# Fitting a minibinder to the helices and strand edge of a ROK family protein

An exposed β-strand edge beside a stretch of greasy helix surface poses a double problem for a binder. The strand needs backbone hydrogen bonds in the correct register, while the helices need nonpolar side chains shaped to their grooves. Here that site belonged to a ROK family protein from Gammaproteobacteria, and the binder was a 63-residue miniprotein.

Target sequence: MDDCHISAICKAANKGDLLATEVIEHVGRYLGKAISIAINLFNPQKVVIAGEIIEADKILLPAIQGCINTQVLKNFRQNLPVVTSQLDHQSAIGAFALAKRAMLNGVLLQRLLEN

Starting binder: PNLSSEEMEALYTQLALMALVSAIESYLEQRENGEDPDDQYMVFDLSDEMDEFIELYYESKKN

Modelled complex:
């Protein structure tokens, strides 16, 4: 029985599996673009990454930081901690449900981008 | 059925946008509720749906 759960992929990447590492880096690049957009929009004081993928943070975080270094305004990325958090899965599910509803009503995001 | 490289890239883009929307909504809720610690922080939640797509992508490359 193949164990394809995200934790197994993260463990393989941490042990040096090339395919797993490539997958985590790929995700990090796409997530890094989304994070960069958010930083440029809101100039936050801290960015927290949550989810089971943070088990592979040694691979994930450098990929994210690479995007920030190239896509975020210099003043916004200076002294900006990007950290992982061990959040409860229940809280993560709740936030995701709210995001789906907001995506259906994406007017708020479009208004912010127009400024 | 196989997903093309283009379909996989579109899927990752969609998942990244969902994570972005979640982070914005969480951030705005923090400000609306007057939460003090770590004011103006953003949380990017990489939970269930993203995990499932990562697993599918890994399996597609493994074969």
């Amino acid at each position: 029985m193949d164990d394809c759960h995200i934790s197994a992929i993260c463990k393989a990447a941490n042990k040096g599996d090339l395919l797993a590492t490539e997958v985590i880096e790929h995700v990090g690049r796409y997530l890094g673009k989304a994070i960069s957009i958010a930083i440029n929009l809101f100039n936050p004081q801290k960015v927290v990454i949550a989810g089971e993928i943070i088990e592979a943070d040694k691979i994930l975080l450098p990929a994210i930081q690479g995007c920030i270094n190239t896509q975020v305004l210099k003043n916004f990325r200076q002294n900006l901690p990007v950290v992982t958090s061990q959040l409860d899965h229940q809280s993560a599910i709740g936030a995701f449900a709210l995001a789906k509803r907001a995506m259906l009503n994406g007017v708020l995001l479009q208004r912010l981008l127009e400024n | 059925p196989n997903l093309s490289s283009e379909e996989m890239e579109a899927l990752y883009t969609q998942l990244a946008l969902m994570a972005l929307v979640s982070a914005i909504e969480s951030y705005l809720e923090q400000r609306e509720n007057g939460e003090d610690p770590d004011d103006q922080y953003m949380v990017f939640d990489l939970s269930d749906e993203m995990d499932e797509f990562i697993e599918l992508y890994y399996e597609s490359k493994k074969n």

All structures and binding effects described here came from computation rather than measurement.

In the starting model, the binder's first helix lay along the target helix bearing Tyr30, Ala34 and Ala38. A short binder strand, including Met42 and Phe44, paired with the target's backbone at Lys46, Val48 and Ala50. The binder's second helix covered the target's Ile6, Leu19 and Val23. In each round, a script applied a pair of swaps to the best design so far.

## Round 1: M42Q/M50Y

With M42Q/M50Y, the design ranked worse and was dropped. The binder's Met42 had rested against the target's Ala38, Phe42 and Pro44, whereas its Met50 had no consistent partner. The variant could not be placed reliably, so its contacts are unknown. Glutamine's polar amide plausibly suited that nonpolar patch poorly, though the new tyrosine may also have contributed.

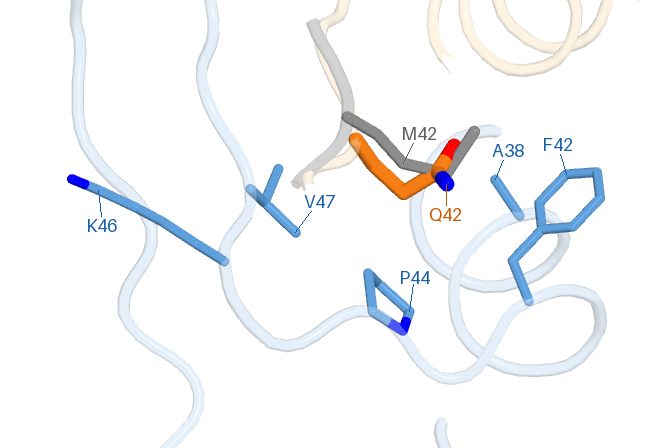
M42Q is shown near the target's Ala38, Phe42 and Pro44, with the old side chain gray, the new one orange and target residues blue. These views use one predicted model apiece and draw its polar contacts as dashes; only those that persist from model to model count as bonds in the text.

## Round 2: E25Y/M42Y

Predicted affinity fell with E25Y/M42Y. The binder's Glu25 had only grazed the target's Leu98 and Ala102, making the loss of Met42 the likelier cause. A rigid tyrosine ring may not fit where a flexible methionine did, but no trustworthy model of the complex emerged to test that idea.

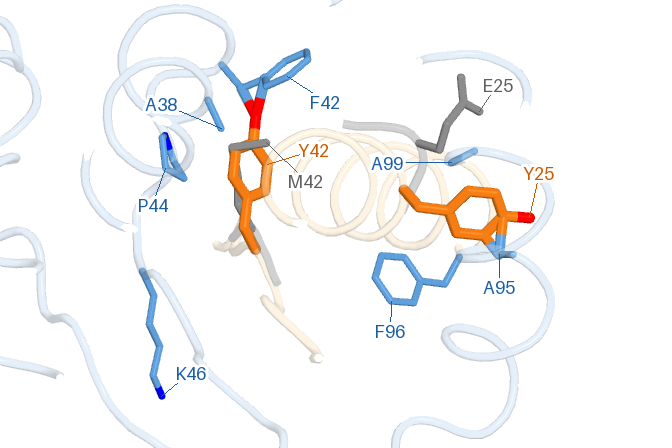
M42Y and E25Y appear with target residues including Ala38, Phe42, Pro44 and Phe96.

## Round 3: Y12T/D48F

Y12T/D48F ranked about level with the starting design, which stayed in place. The binder's Tyr12 had lain across the target's His26, Val27 and Tyr30. In a shifted pose, the smaller threonine lost Val27 but still touched the others and hydrogen-bonded to His26, perhaps compensating. Binder position 48 found no lasting partner as either aspartate or phenylalanine.

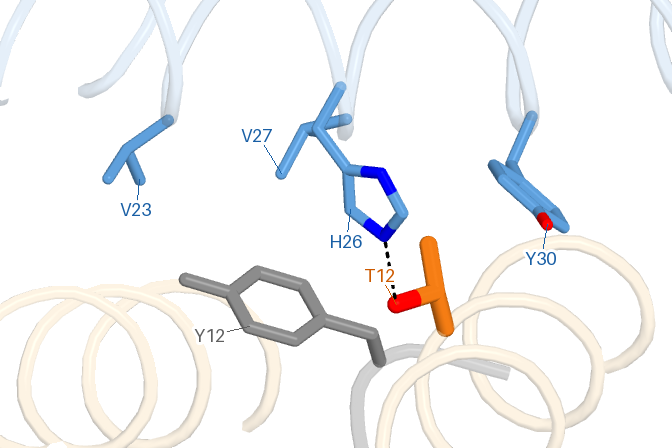
Y12T is shown beside the target's His26, Val27 and Tyr30.

## Round 4: L46D/E49D

L46D/E49D left predicted affinity essentially unchanged and was not kept. At binder position 46, aspartate gave up leucine's contact with the target's Leu31 and its backbone bond to Ala50. It still touched the target's Ile53, met Gly51 and hydrogen-bonded to the backbone of Glu52. The binder's Asp49 traded a salt bridge with the target's Lys100 for contact with Phe96. Gains and losses may have balanced.

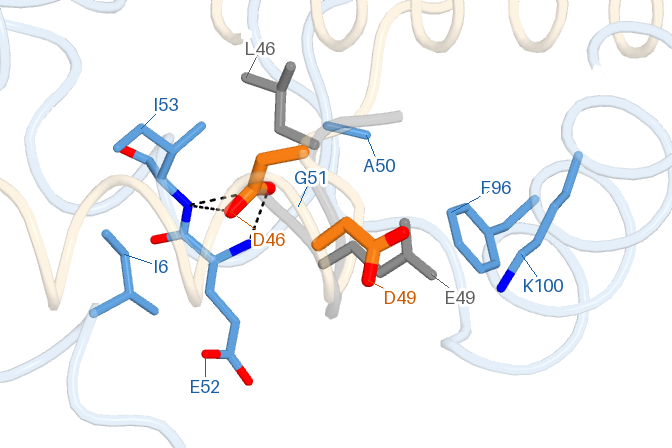
L46D and E49D appear with target residues including Glu52, Ile53, Phe96 and Lys100.

## Round 5: A16P/E55D

The pair A16P/E55D was predicted to destabilize the complex, and no dependable pose was found. The binder's Ala16 had sat lightly against the target's Tyr30 and Ala34, and its Glu55 had hydrogen-bonded to the backbone of the target's Ile6. Proline tends to disrupt a helix, and the shorter aspartate might not reach that backbone. Either could explain the result.

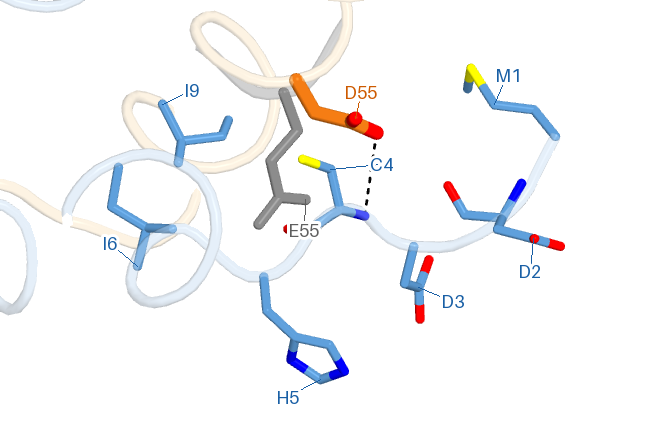
E55D is shown near the target's Cys4, His5 and Ile6.

## Round 6: Q40Y/D51N

Q40Y/D51N made no appreciable difference to the ranking. Binder residue 40 bonded to the target's Gln45 backbone to backbone, which tyrosine did just as glutamine had. The binder's Asn51 still touched the target's Ile6 and removed a negative charge near its Glu52. Relieving that repulsion brought no net gain in the shifted pose, and neither swap was retained.

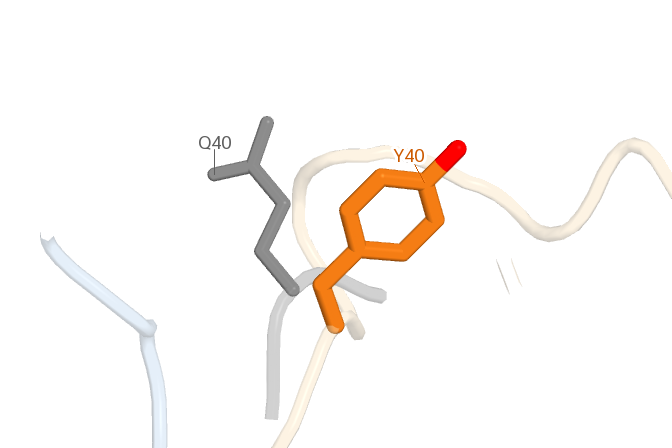
Q40Y is shown with the old binder laid onto the new pose and no target residue close enough to draw.

## Round 7: Q40L/K61D

Predicted affinity held steady with Q40L/K61D. The binder's Leu40 preserved the backbone bond to the target's Gln45, while its Asp61 lost lysine's contact with the target's Leu19. As the pose moved, the binder's Met50 took up contacts with the target's Ile6 and Val27 that its Asp51 and Ile54 relinquished. The starting design remained the best design so far.

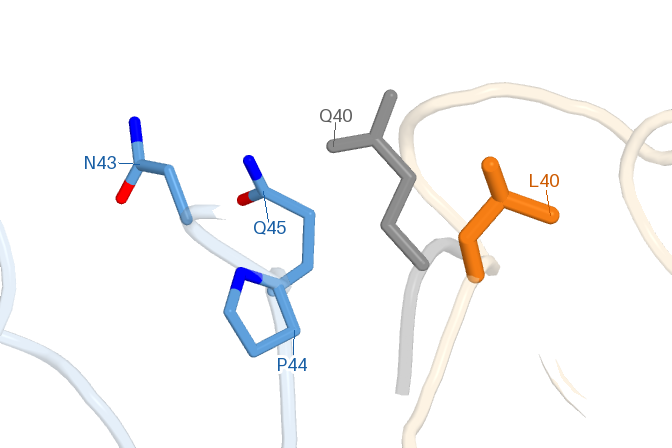
Q40L appears beside the target's Asn43, Pro44 and Gln45.

## Round 8: V21A/M42H

V21A/M42H ranked worse, and its binding geometry was too uncertain to interpret. Alanine shortened a binder side chain that had touched the target's Met103. Histidine put a polar ring where the binder's Met42 had met nonpolar surface. Both could have weakened packing, although lower rankings had now repeatedly accompanied the loss of Met42.

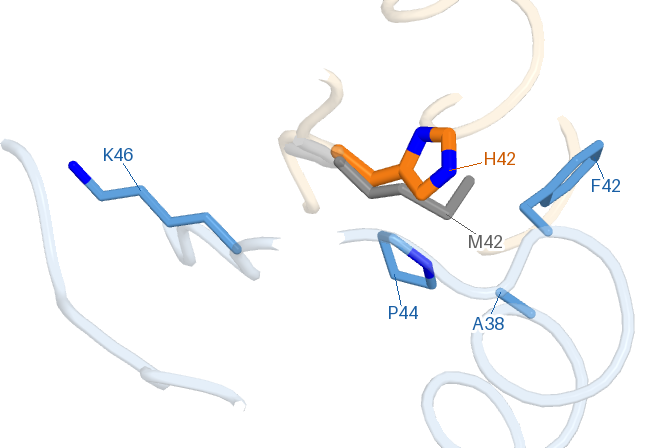
M42H is shown with the target's Ala38, Phe42, Pro44 and Lys46.

## Round 9: Q40N/S47N

The ranking stayed about the same with Q40N/S47N, so the pair was set aside. The binder's Asn40 kept the backbone bond to the target's Gln45, touched Pro44 and hydrogen-bonded to the backbone of Asn43. Its Asn47 brushed the target's Arg101 and Asn105, where serine had made no regular contact. Extra contacts in a shifted pose did not translate into higher predicted affinity.

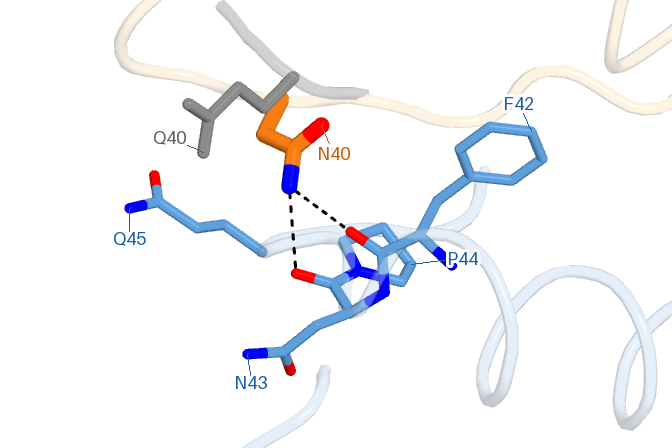
Q40N is shown near the target's Asn43, Pro44 and Gln45, with the old binder laid onto the new pose.

## Round 10: M18E/K61R

Predicted affinity rose with M18E/K61R, and this variant became the best design so far. The binder's Arg61 kept lysine's contact with the target's Leu19 and added a salt bridge to Glu22. Its Glu18 lost methionine's contact with the target's Met103, a contact that had also vanished in rounds 3, 6, 7 and 9 without a net penalty. The pose shifted, bringing the binder's Tyr41 against the target's Val48.

The salt bridge is an appealing explanation, but replacing a dispensable greasy residue with a charged one could also have helped. The swaps were never tested separately.

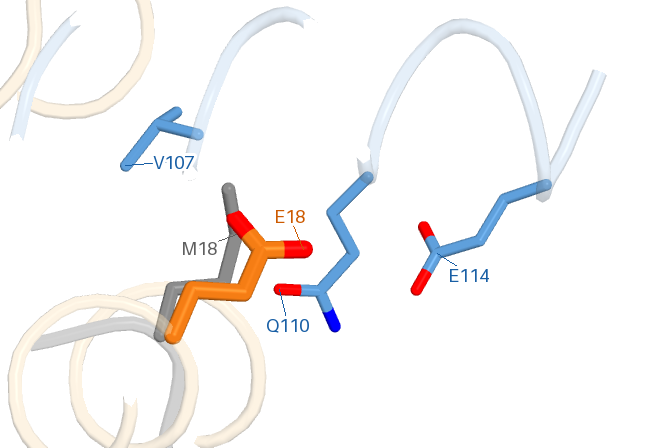
M18E is shown near the target's Val107, Gln110 and Glu114, with the old binder laid onto the new pose.

## Round 11: Y27F/D51E

Added to the M18E/K61R design, Y27F/D51E ranked about equally and was not adopted. The binder's Phe27 leaned on the target's Phe42 as tyrosine had, suggesting that the hydroxyl was dispensable. Its Glu51 lost contact with the target's Ile6 and still held a negative charge near the target's Glu52.

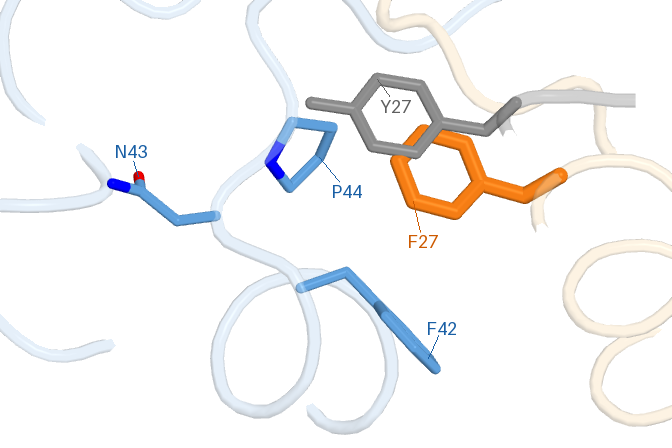
Y27F appears with the target's Phe42, Asn43 and Pro44.

## Round 12: R31D/M42F

R31D/M42F lowered predicted affinity. The binder's new Phe42 retained methionine's contacts with the target's Ala38, Phe42 and Pro44, along with the strand pairing. However, the binder's nearby Phe44 lost the target's Val47, hinting that the bulkier ring disturbed the local fit. At binder position 31, aspartate lost arginine's glancing contact with the target's Phe42 and reversed the charge, which may also have mattered.

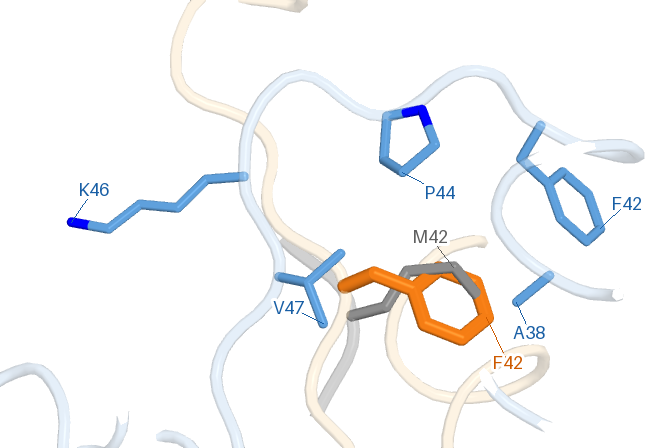
M42F is shown among the target's Ala38, Phe42, Pro44 and Val47.

## Round 13: L20M/Y41F

The conservative pair L20M/Y41F neither raised nor lowered predicted affinity appreciably, and was left behind. The binder's Met20 covered the target's Ala34, Ile37 and Ala38 as leucine had. Its Phe41 matched tyrosine's contacts with the target's Lys46 and Val48. Both positions apparently accepted a similar side chain, with minor repacking nearby.

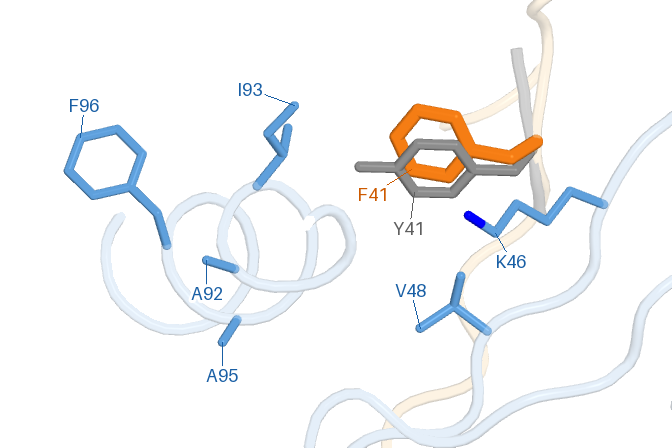
Y41F appears with target residues including Lys46, Val48, Ile93 and Phe96.

## Round 14: Y41Q/M42N

Y41Q/M42N ranked far worse, with no credible bound arrangement. The binder lost both the ring that had covered the target's Lys46 and Val48 and the methionine beside its Ala38, Phe42 and Pro44. Polar amides at these adjacent positions probably removed much of the nonpolar packing that supported the strand pairing.

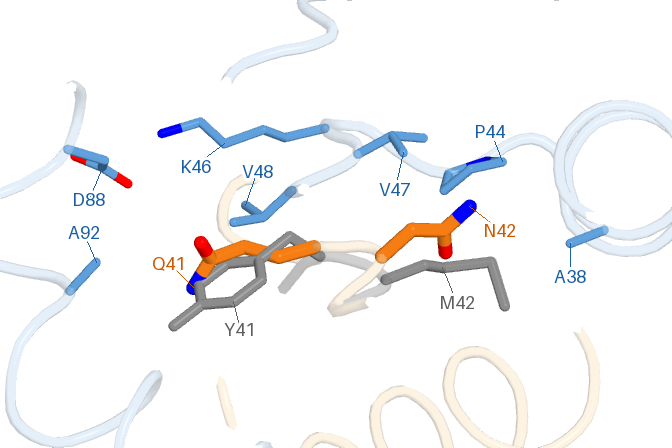
M42N and Y41Q are shown near the target's Ala38, Pro44, Lys46 and Val48, with the variant laid onto the earlier design's pose.

## Round 15: Y12F/M42H

Y12F/M42H was predicted to destabilize the complex. In a shifted pose, the binder's His42 maintained the backbone pairing and touched the target's Phe42 and Pro44, but lost Ala38. The binder's Phe12 kept the target's Tyr30 while losing His26 and Val27. Since position 12 had tolerated threonine and histidine had already featured in a decline, M42H was the stronger suspect.

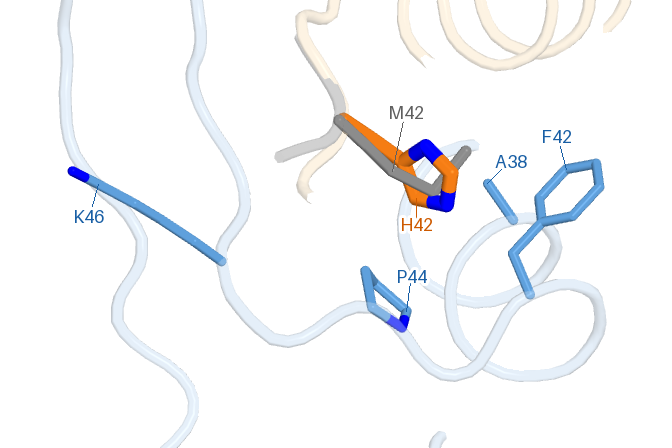
M42H is shown beside the target's Ala38, Phe42 and Pro44, with the old binder laid onto the new pose.

## Round 16: E9A/D45K

E9A/D45K had no clear effect on the ranking and was not carried forward. By this stage the binder's Glu9 only skimmed the target's His26 and Tyr30, so alanine had little to lose. The binder's Lys45 still touched the target's Ala50 but lacked aspartate's hydrogen bond to the Gly51 backbone, suggesting that this bond was not essential.

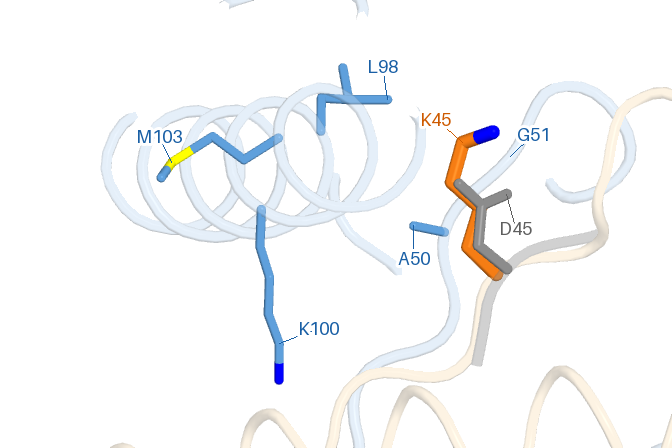
D45K appears with target residues including Ala50, Gly51 and Lys100.

## Round 17: T13S/F44M

With T13S/F44M, predicted affinity fell. The binder's Phe44 had nestled among the target's Ala34, Ile35, Ala38 and Val47. Methionine kept Ile35 and the backbone bonds and reached Ile49, but lost the rest, probably because a slender chain filled the space less well than a ring. The binder's Ser13 also made only faint contact with the target's Tyr30, where threonine had sat firmly.

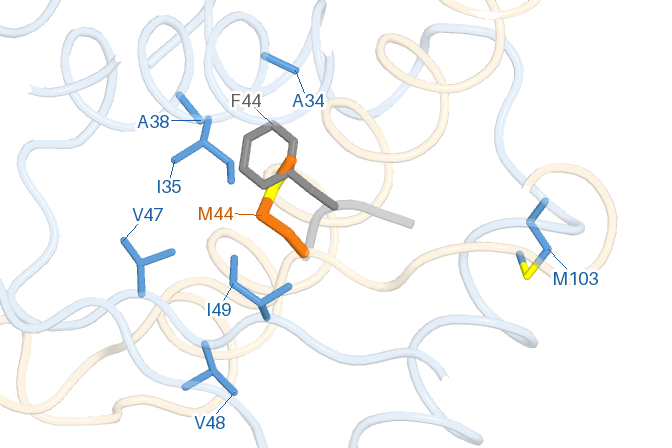
F44M is shown among the target's Ala34, Ile35, Ala38, Val47 and Ile49.

## Round 18: F44I/R61F

F44I/R61F ranked below the best design so far. Like methionine, the binder's Ile44 touched the target's Ile35 and Ile49 but missed Ala34, Ala38 and Val47, so being nonpolar seemed insufficient. The binder's Phe61 stayed on the target's Leu19 but could not form the salt bridge to Glu22. Either loss could have contributed.

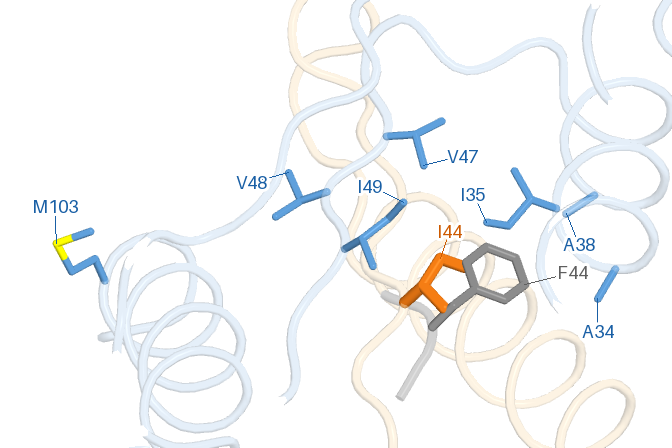
F44I appears with the target's Ala34, Ile35, Ala38, Val47 and Ile49.

## Round 19: T13A/S60A

Predicted affinity rose sharply with T13A/S60A, and both swaps were kept. The binder's Ala13 lay against the target's Tyr30 as threonine had. Its Ala60 lightly touched the target's Leu19 and Val23, where serine had had no stable partner. The pose shifted, letting the binder's Glu9 hydrogen-bond to the target's His26 and Tyr30 and its Leu28 meet the target's Phe42, while the second helix shed some contacts.

These changes alone hardly explain so large a gain. Alanine favors helices more than threonine or serine does, so the pair may have steadied both helices and let them seat better. Neither swap can be credited individually.

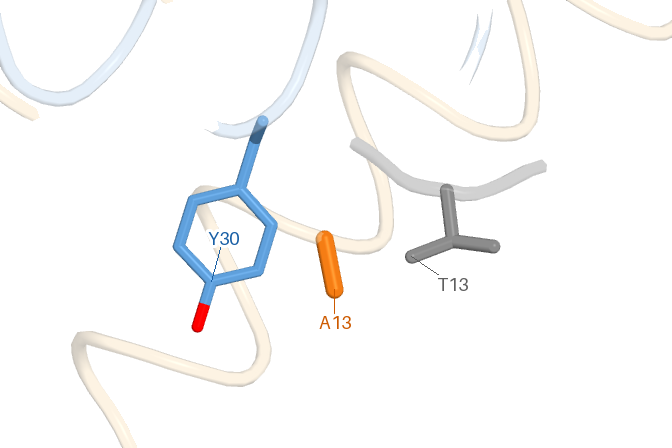
T13A is shown against the target's Tyr30.

## The final design

The best design overall carried T13A/M18E/S60A/K61R. It ranked far better than the start, and its interface was predicted with confidence.

Final binder: PNLSSEEMEALYAQLALEALVSAIESYLEQRENGEDPDDQYMVFDLSDEMDEFIELYYEARKN

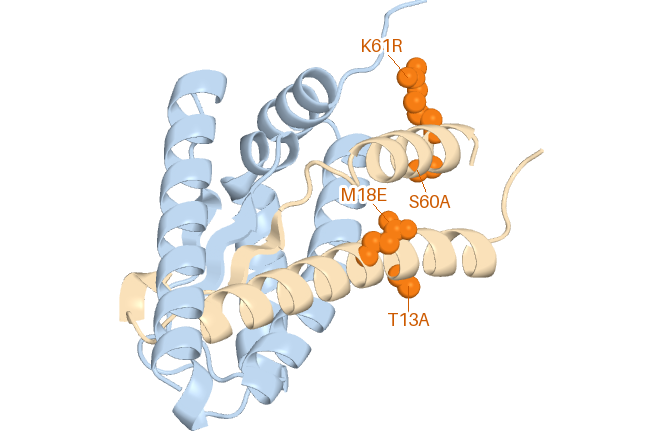
The whole final complex is shown with the target pale blue, the binder pale orange and the side chains that differ from the start as orange spheres.

## What this target wants from a binder

The predictions favored a paired strand supported by well-fitted nonpolar side chains. Binder positions 42, 44 and 46 supplied backbone bonds to the target's Lys46, Val48 and Ala50. Position 42 did best with methionine, against the target's Ala38, Phe42 and Pro44, and position 44 with phenylalanine, against its Ile35, Ala38 and Val47. Every replacement at either position ranked worse, though each came with a second swap.

Along the first helix, the models favored alanine at binder position 13 beside the target's Tyr30, with Glu9 hydrogen-bonding nearby. Leucine or methionine suited binder position 20, and either tyrosine or phenylalanine served at 27 and 41. In the second helix, the binder's Met50, Phe53, Ile54 and Tyr57 covered a nonpolar patch around the target's Ile6 and Ile9, although Phe53, Ile54 and Tyr57 were never varied. The binder's Ala60 and Arg61 each arrived in an improving pair, but the salt bridge to the target's Glu22 did not appear in the final interface and should not be treated as a requirement.

Binder position 40, which mainly used its backbone, accepted every side chain tried, and position 18 did not need to be nonpolar. The predictions argued against amides or rings at 42, aliphatic replacements at 44 and, less certainly, proline within the first helix.